Mutations in a helical minibinder against a gamma-glutamylcyclotransferase family protein

Target, a gamma-glutamylcyclotransferase family protein from Gemmataceae: MKWLFVYGSLRRGQENHHWLAGQRFQGEAVTRKCYRLVQHAGYPALVVAKSEQEAQTIAGEVWEVTEECLAALDAFEEVPRLYVRQSVCLADSWPQEVEAYFLSPQQADWAAGNKMPQGKSAKSV

Starting binder, 64 residues: MYSEEELEYMLRNLRRGINTAARLMGSASDREELRRFIRAAIRFIRAYRRVRRELEEARRRRQQ

Computed backbone of the complex, before any changes:
């Protein structure tokens, strides 16, 4: 079992939440002020903030997920091409390490400067 | 730009994603949910083929 912080379309009531069916909700959470949301192909994506001025706290949810669920999510998020999964710093303590999907380093460079080349978003298929 | 290890990881995840989508199609609760998993499976299969080609090319470059 892994613990995952979700902050976009995987949240309850959102377009892709059906991927978390049967997984265990652990609670709402907020990140520490270390990150920023950028827009990537019309979807929010988490990046490490480059400065304190741009840093935000990001609201989301923590879910306990099976390894099978996580593998399907990694495929859906196109790990590691579009996203990478890594530890996230949350404001509150949790019983286990919590991970989140971050924009991949290559995509983060594009998002900081320019709109990404047109392609179908992983989350919209 | 992606290492052979990264491409191999992507193929493993895509294969598992295909299998998961196929299982969830069998237990879909309504027609719209079924369509979402079918679309996901098709997308994963297409992505699998693309990444496999990328891995084959990367292996050829290493052997040169």
């Amino acid at each position: 079992m892994k613990w995952l912080f979700v902050y976009g379309s995987l949240r309850r009531g959102q377009e892709n939440h059906h991927w978390l069916a049967g997984q265990r909700f652990q609670g709402e959470a907020v990140t520490r002020k270390c990150y920023r949301l950028v827009q990537h192909a019309g979807y929010p994506a988490l990046v490490v903030a480059k400065s304190e001025q741009e840093a935000q706290t990001i609201a989301g949810e923590v879910w306990e997920v099976t390894e099978e669920c996580l593998a399907a999510l990694d495929a859906f998020e196109e790990v590691p091409r579009l996203y990478v999964r890594q530890s996230v710093c949350l404001a509150d303590s949790w019983p286990q390490e919590v991970e989140a999907y971050f924009l991949s380093p290559q995509q983060a460079d594009w998002a900081a400067g320019n709109k990404m080349p047109q392609g179908k978003s992983a989350k919209s298929v | 730009m992606y290492s052979e290890e990264e491409l191999e990881y992507m193929l493993r995840n895509l294969r598992r994603g295909i299998n998961t989508a196929a299982r969830l199609m069998g237990s879909a609760s309504d027609r719209e949910e079924l369509r979402r998993f079918i679309r996901a499976a098709i997308r994963f299969i297409r992505a699998y083929r693309r990444v496999r080609r990328e891995l084959e090319e990367a292996r050829r470059r290493r052997q040169q």

The binder lays two helices across the site. The target's H18, W19, A75 and F76 form a largely hydrophobic patch, beside a helical face bearing E68, A71, A72 and D74 and a loop bearing E78, P80 and R81. Every structure and effect on binding described here is predicted by computation, not measured. Each step mutates the reference, the best design so far, and is carried forward only where stated.

Step 1 makes R23K in the binder's first helix, where the arginine only grazes target E68. The ranking is essentially unchanged. The lysine has no lasting contact, and the two positive side chains appear interchangeable here.

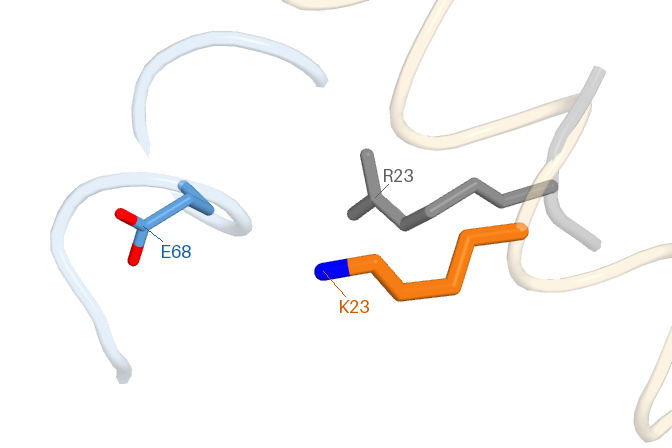
R23K near target E68, with the old side chain gray, the new one orange and target residues blue. Here and below, any dashes link polar atoms that lie close in one sampled model; a bond that most other predictions lack is treated as absent in the text.

Step 2 tests M10I/R23E. Binder M10, also in the first helix, rests against target P80 and R81, while R23 lies near target E68. The variant ranks worse and has no reliable pose. Repulsion from E68 or lost methionine packing could be responsible.

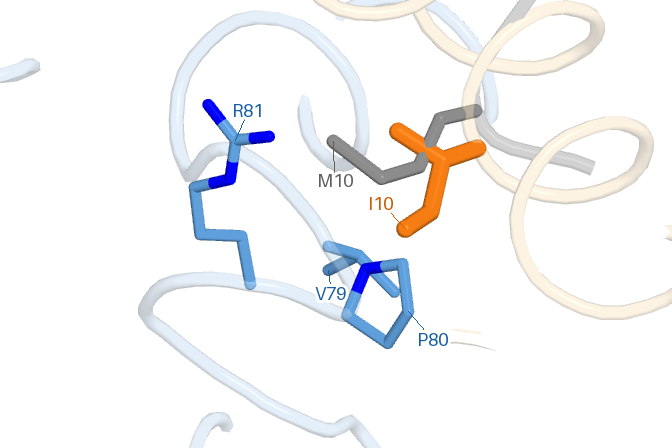
M10I laid onto the earlier pose, with target V79, P80 and R81.

Step 3, F37K, replaces a second-helix ring that lies against target H18 and W19. The result is inferior by the score. Its placement is uncertain, but a charged side chain probably suits this aromatic patch poorly.

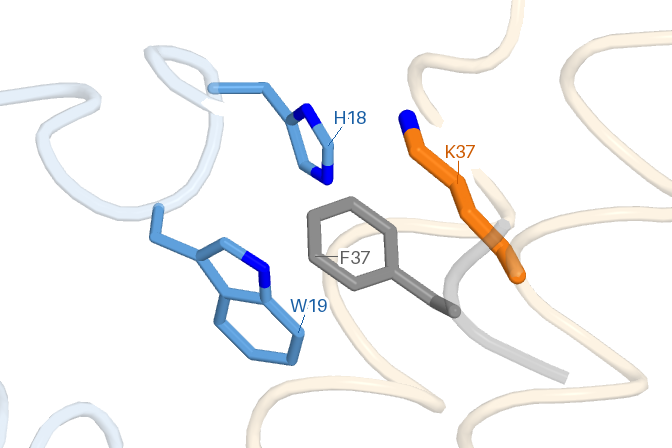
F37K with target H18 and W19.

Step 4 makes R36Q at the neighboring binder position, which touches target H18. It ranks about level with the reference. Glutamine keeps that contact and binder L24 gains one with target W19, suggesting that the charge at position 36 is dispensable.

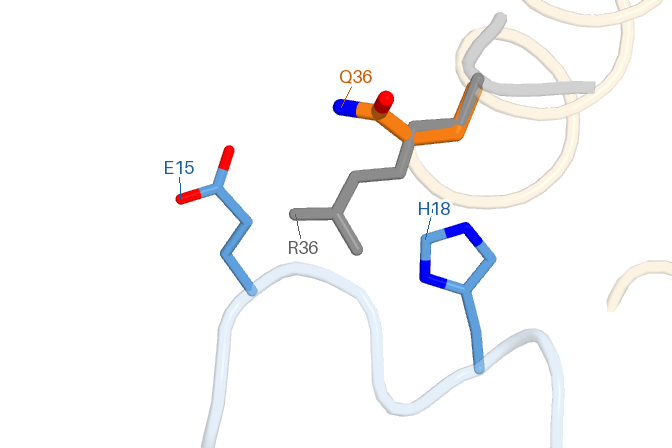
R36Q with target E15 and H18.

Step 5 tests E6Y/R23D in the first helix, where E6 leans on target P80 and R23 skims target E68. This pair ranks worse, with no dependable pose. As in step 2, an acid near E68 may be unfavorable, although the tyrosine could equally be responsible.

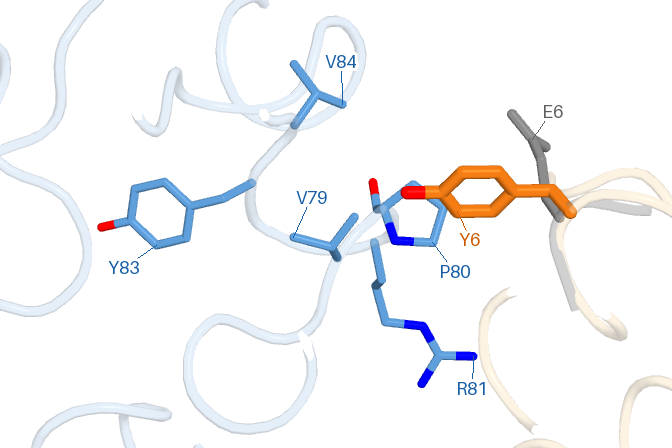
E6Y laid onto the earlier pose, with target P80, R81 and nearby residues.

Step 6 makes Y2F/T20V. Y2, in the binder's opening loop, lies against target R81 and hydrogen-bonds to its backbone and to target Q106; T20, in the first helix, touches target A72. The variant is superior by the score and becomes the reference. F2 gives up the hydrogen bonds and packs against target P80 and R81, while V20 meets target E68 and A72. Both mutations remove a hydroxyl and may improve nonpolar packing, but neither can be credited alone.

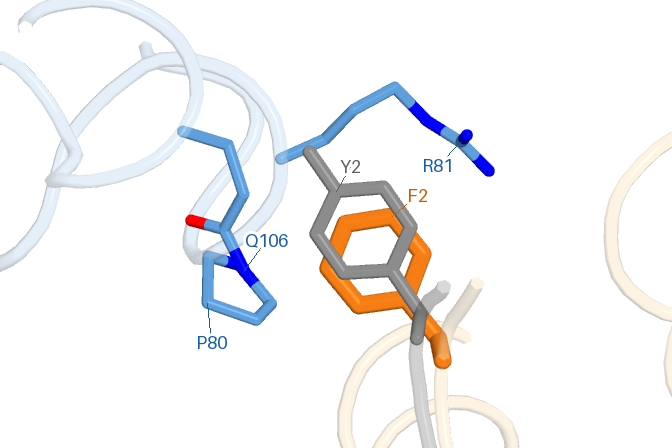
Y2F with target P80, R81 and Q106.

Step 7, V20K/F37Y, alters the valine on target E68 and A72 and the ring on target H18 and W19. It ranks far worse, and the binder cannot be placed with confidence. Added bulk and polarity at two nonpolar contacts are a plausible cause.

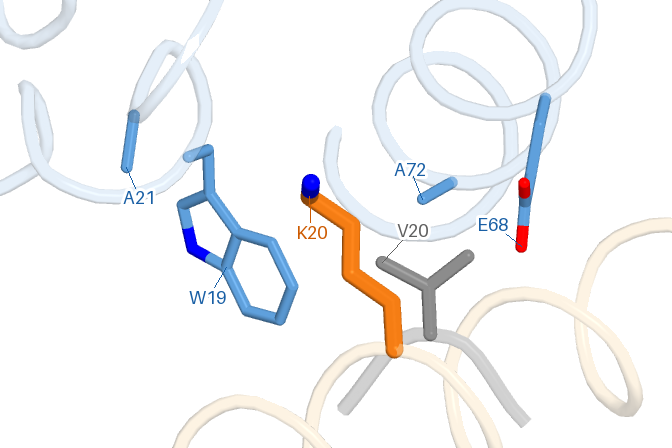
V20K with target W19, A21, E68 and A72.

Step 8 tests R23Y/E33N. In the current reference, binder R23 forms a salt bridge with target E68, and second-helix E33 rests on target H18. The pair is inferior by the score. Y23 holds no stable contact and N33 only brushes H18; either loss may matter.

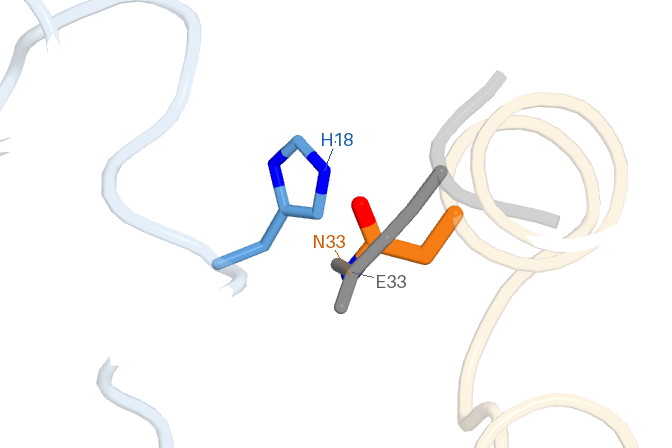
E33N with target H18.

Step 9 makes V20I/F37M, again changing the binder's contacts with target E68 and A72 and with target H18 and W19. The design ranks worse and yields no trustworthy pose. Both replacements are hydrophobic, so shape probably matters at one or both positions.

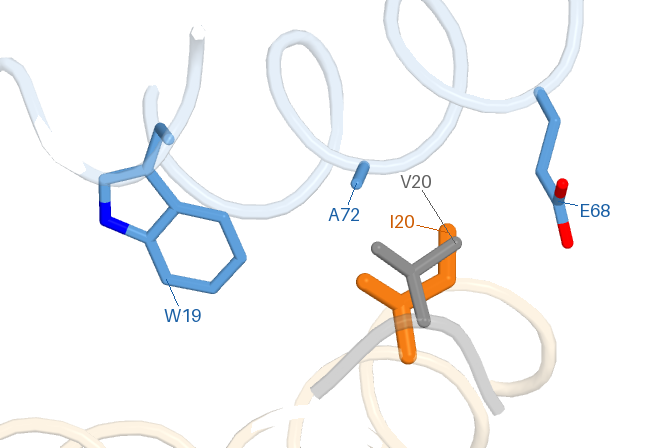
V20I with target W19, E68 and A72.

Step 10, R16I, replaces a first-helix arginine lying against target A71. It ranks far better and is carried forward. I16 packs against both E68 and A71 of the target; binder Y9 gains a hydrogen bond to target R85, and binder N13 now touches A71. A compact hydrophobic side chain likely fits this alanine-rich face better than a long, charged one, letting the helix settle.

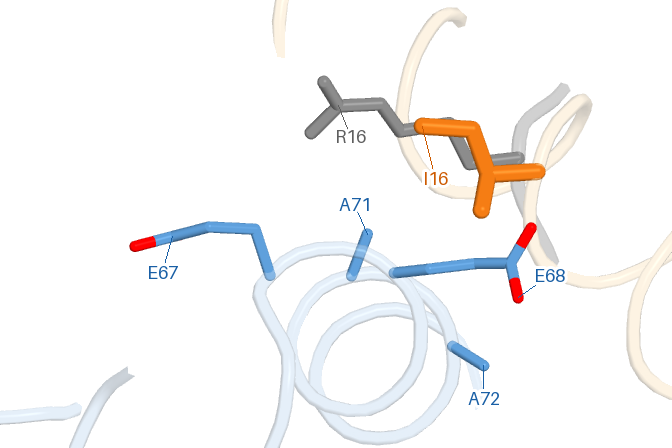
R16I with target E67, E68, A71 and A72.

Step 11 makes N13V one turn earlier, where the asparagine sits on target A71 and A75. By the score, the variant is far inferior. The binder adopts a different pose, in which V13 has no persistent contact. Asparagine's shape or polarity may help set the helix against the target.

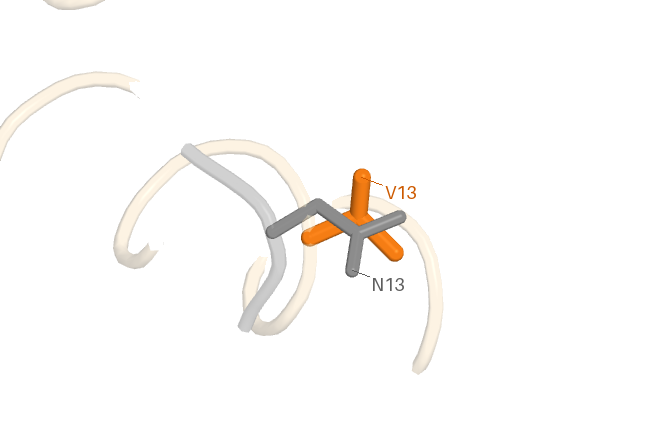
N13V, with the old binder laid onto the new pose and no target residue close enough to draw.

Step 12 tests A21F at a first-helix alanine in marginal contact with target W19. The mutant ranks far worse. No reliable pose emerges, perhaps because there is too little room for a ring beside the tryptophan.

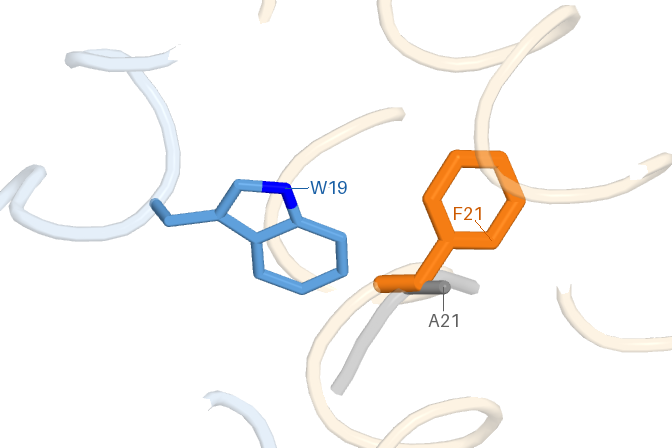
Binder A21F with target W19.

Step 13 makes R43V/V51Q in the second helix. In this reference R43 has no consistent target contact, and V51 just reaches target R81. The pair is far inferior by the score, and its pose is uncertain. These sparse contacts do not explain the drop.

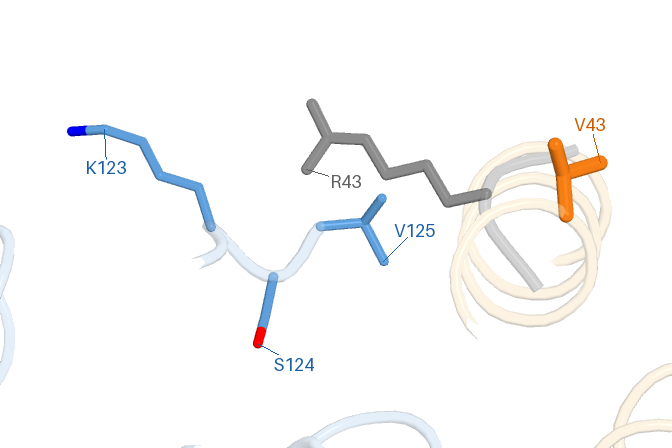
R43V laid onto the earlier pose, with target K123, S124 and V125.

Step 14, V20R, changes only the valine that meets target E68 and A72. It ranks worse. The arginine keeps both contacts, adds target C69 and hydrogen-bonds to the backbone of target A21, while binder L14 reaches target A75. The cost of confining a long, charged side chain may outweigh these additions.

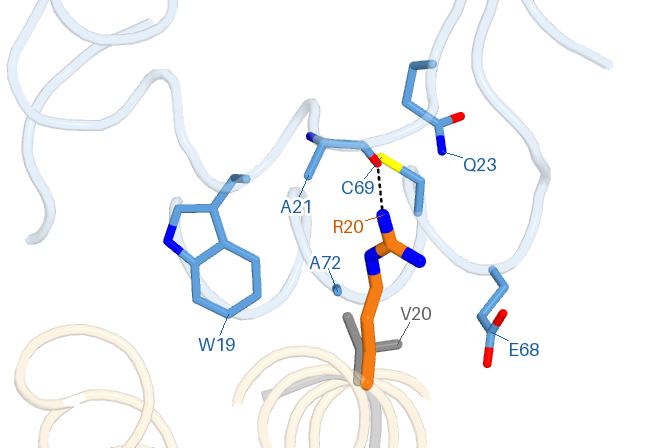
V20R with target residues including A21, E68, C69 and A72.

Step 15 tests F2E/V20N, replacing the ring on target P80 and R81 and the valine on target E68 and A72. The outcome is a far worse ranking. E2 forms a salt bridge with R81 but leaves P80, and N20 retains only A72. Despite new packing by binder M10 and L14, hydrogen bonds from Y9 to target R85 and from R36 to the target E15 backbone disappear, as does the contact of E33 with target H18. Polar groups seem a poor substitute at one or both positions.

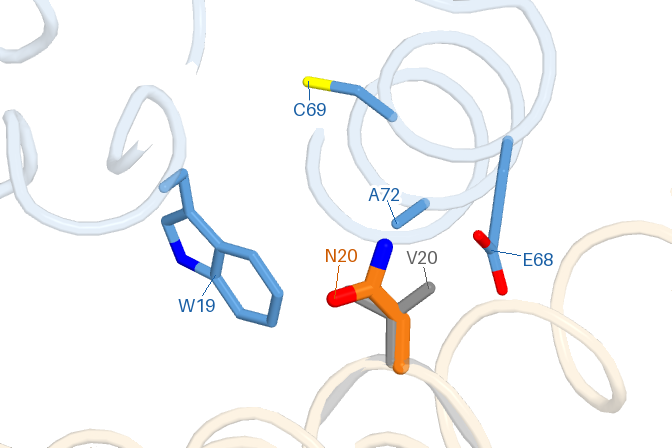
V20N with target W19, E68, C69 and A72.

Step 16 makes M10I/E33H, where the original residues touch target P80 and H18, respectively. This design is far inferior by the score. Neither new residue keeps a steady contact, and the pose shifts. Binder Y9 and R36 lose the same hydrogen bonds as in step 15, and N13 leaves target A75. Weakening both ends of the interface may let the binder slide.

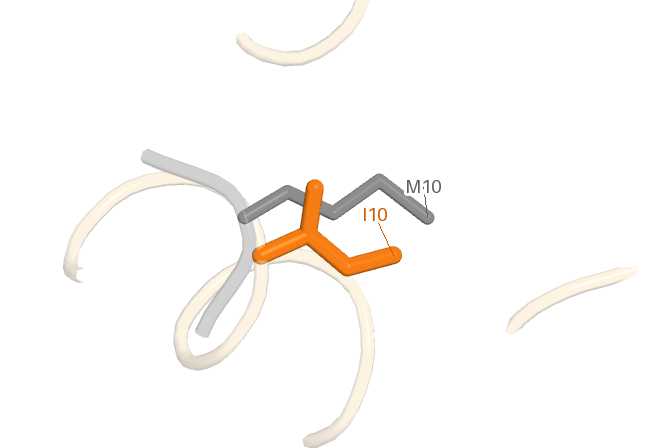
M10I, with the old binder laid onto the new pose and no target residue close enough to draw.

Step 17, E33L/R43I, replaces the glutamate on target H18 and an arginine with no regular partner in the reference. It ranks far worse and has no credible pose. Each position has appeared in an unfavorable pair before, so the cause remains unresolved.

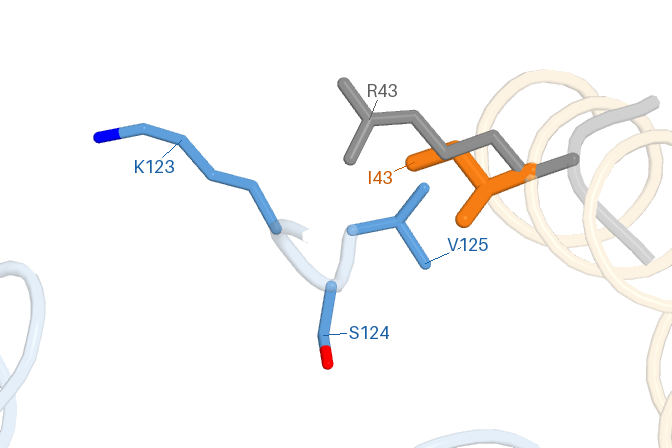
R43I laid onto the earlier pose, with target K123, S124 and V125.

Step 18 tests M10Y at the methionine resting on target P80. The score places it far below the reference. The tyrosine contacts target E78 instead, suggesting that a flexible, unbranched chain fits against the proline where a rigid ring does not.

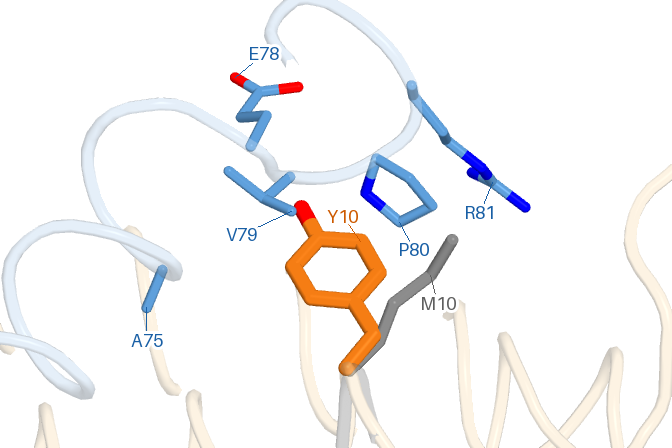
M10Y with target A75, E78, V79, P80 and R81.

Step 19 makes F37V at the ring covering target H18 and W19. The variant ranks better and is retained. V37 keeps only H18, but binder V20 now reaches W19 and binder L24 meets both H18 and W19; R36 loses its hydrogen bond to the target E15 backbone. A small nonpolar residue probably makes room for the first helix to close on the aromatic patch, which the longer lysine, tyrosine and methionine may not allow.

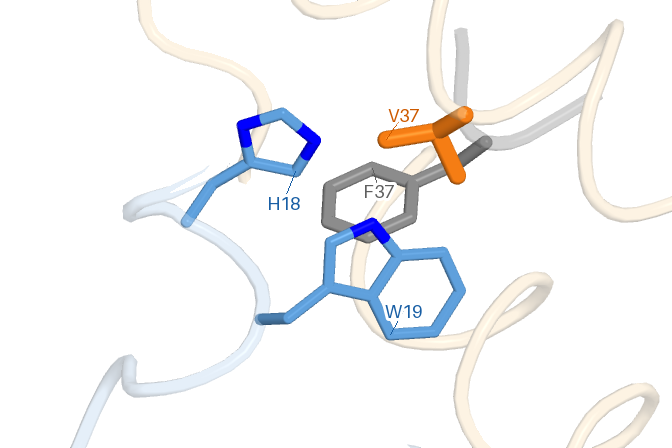
F37V with target H18 and W19.

The best design overall carries Y2F/R16I/T20V/F37V. It ranks far better than the start, and its interface is predicted with confidence.

Final binder: MFSEEELEYMLRNLRIGINVAARLMGSASDREELRRVIRAAIRFIRAYRRVRRELEEARRRRQQ

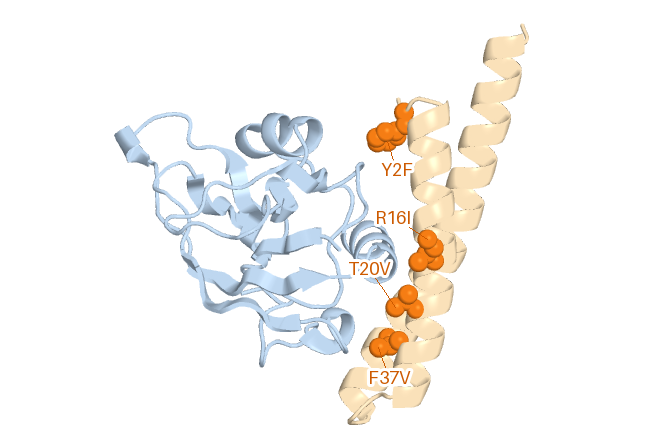
The whole final complex, with the target pale blue, the binder pale orange and the side chains changed by Y2F/R16I/T20V/F37V as orange spheres.

Against this target, the predictions favor compact hydrophobic side chains at binder positions 16, 20 and 37. I16 and V20 cover the target's E68, A71 and A72 face, while V20, L24, V37, A40 and F44 surround the patch at target H18, W19 and F76. The gains from I16 and V37 are isolated by single mutations, whereas V20 shares its gain with F2; L24, A40 and F44 are supported only by their modelled contacts.

The predictions also favor nonpolar F2 and flexible M10 against target P80, N13 over target A71 and A75, and a small residue at binder position 21. Polar contacts complete the modelled interface: Y9 hydrogen-bonds to target D74 and R85, R43 to the target F76 backbone, and binder R23, R43 and E54 form salt bridges with target E68, E78 and R81, respectively.

The clearest binder choices to avoid are tyrosine at 10, valine at 13, arginine at 20, phenylalanine at 21 and lysine at 37. Acids at 2 or 23, isoleucine at 10 and replacement of E33 or R43 are also suspect, though tested only in pairs. Predicted binding appears to depend more on side chains that fit the site than on added bulk or extra polar contacts.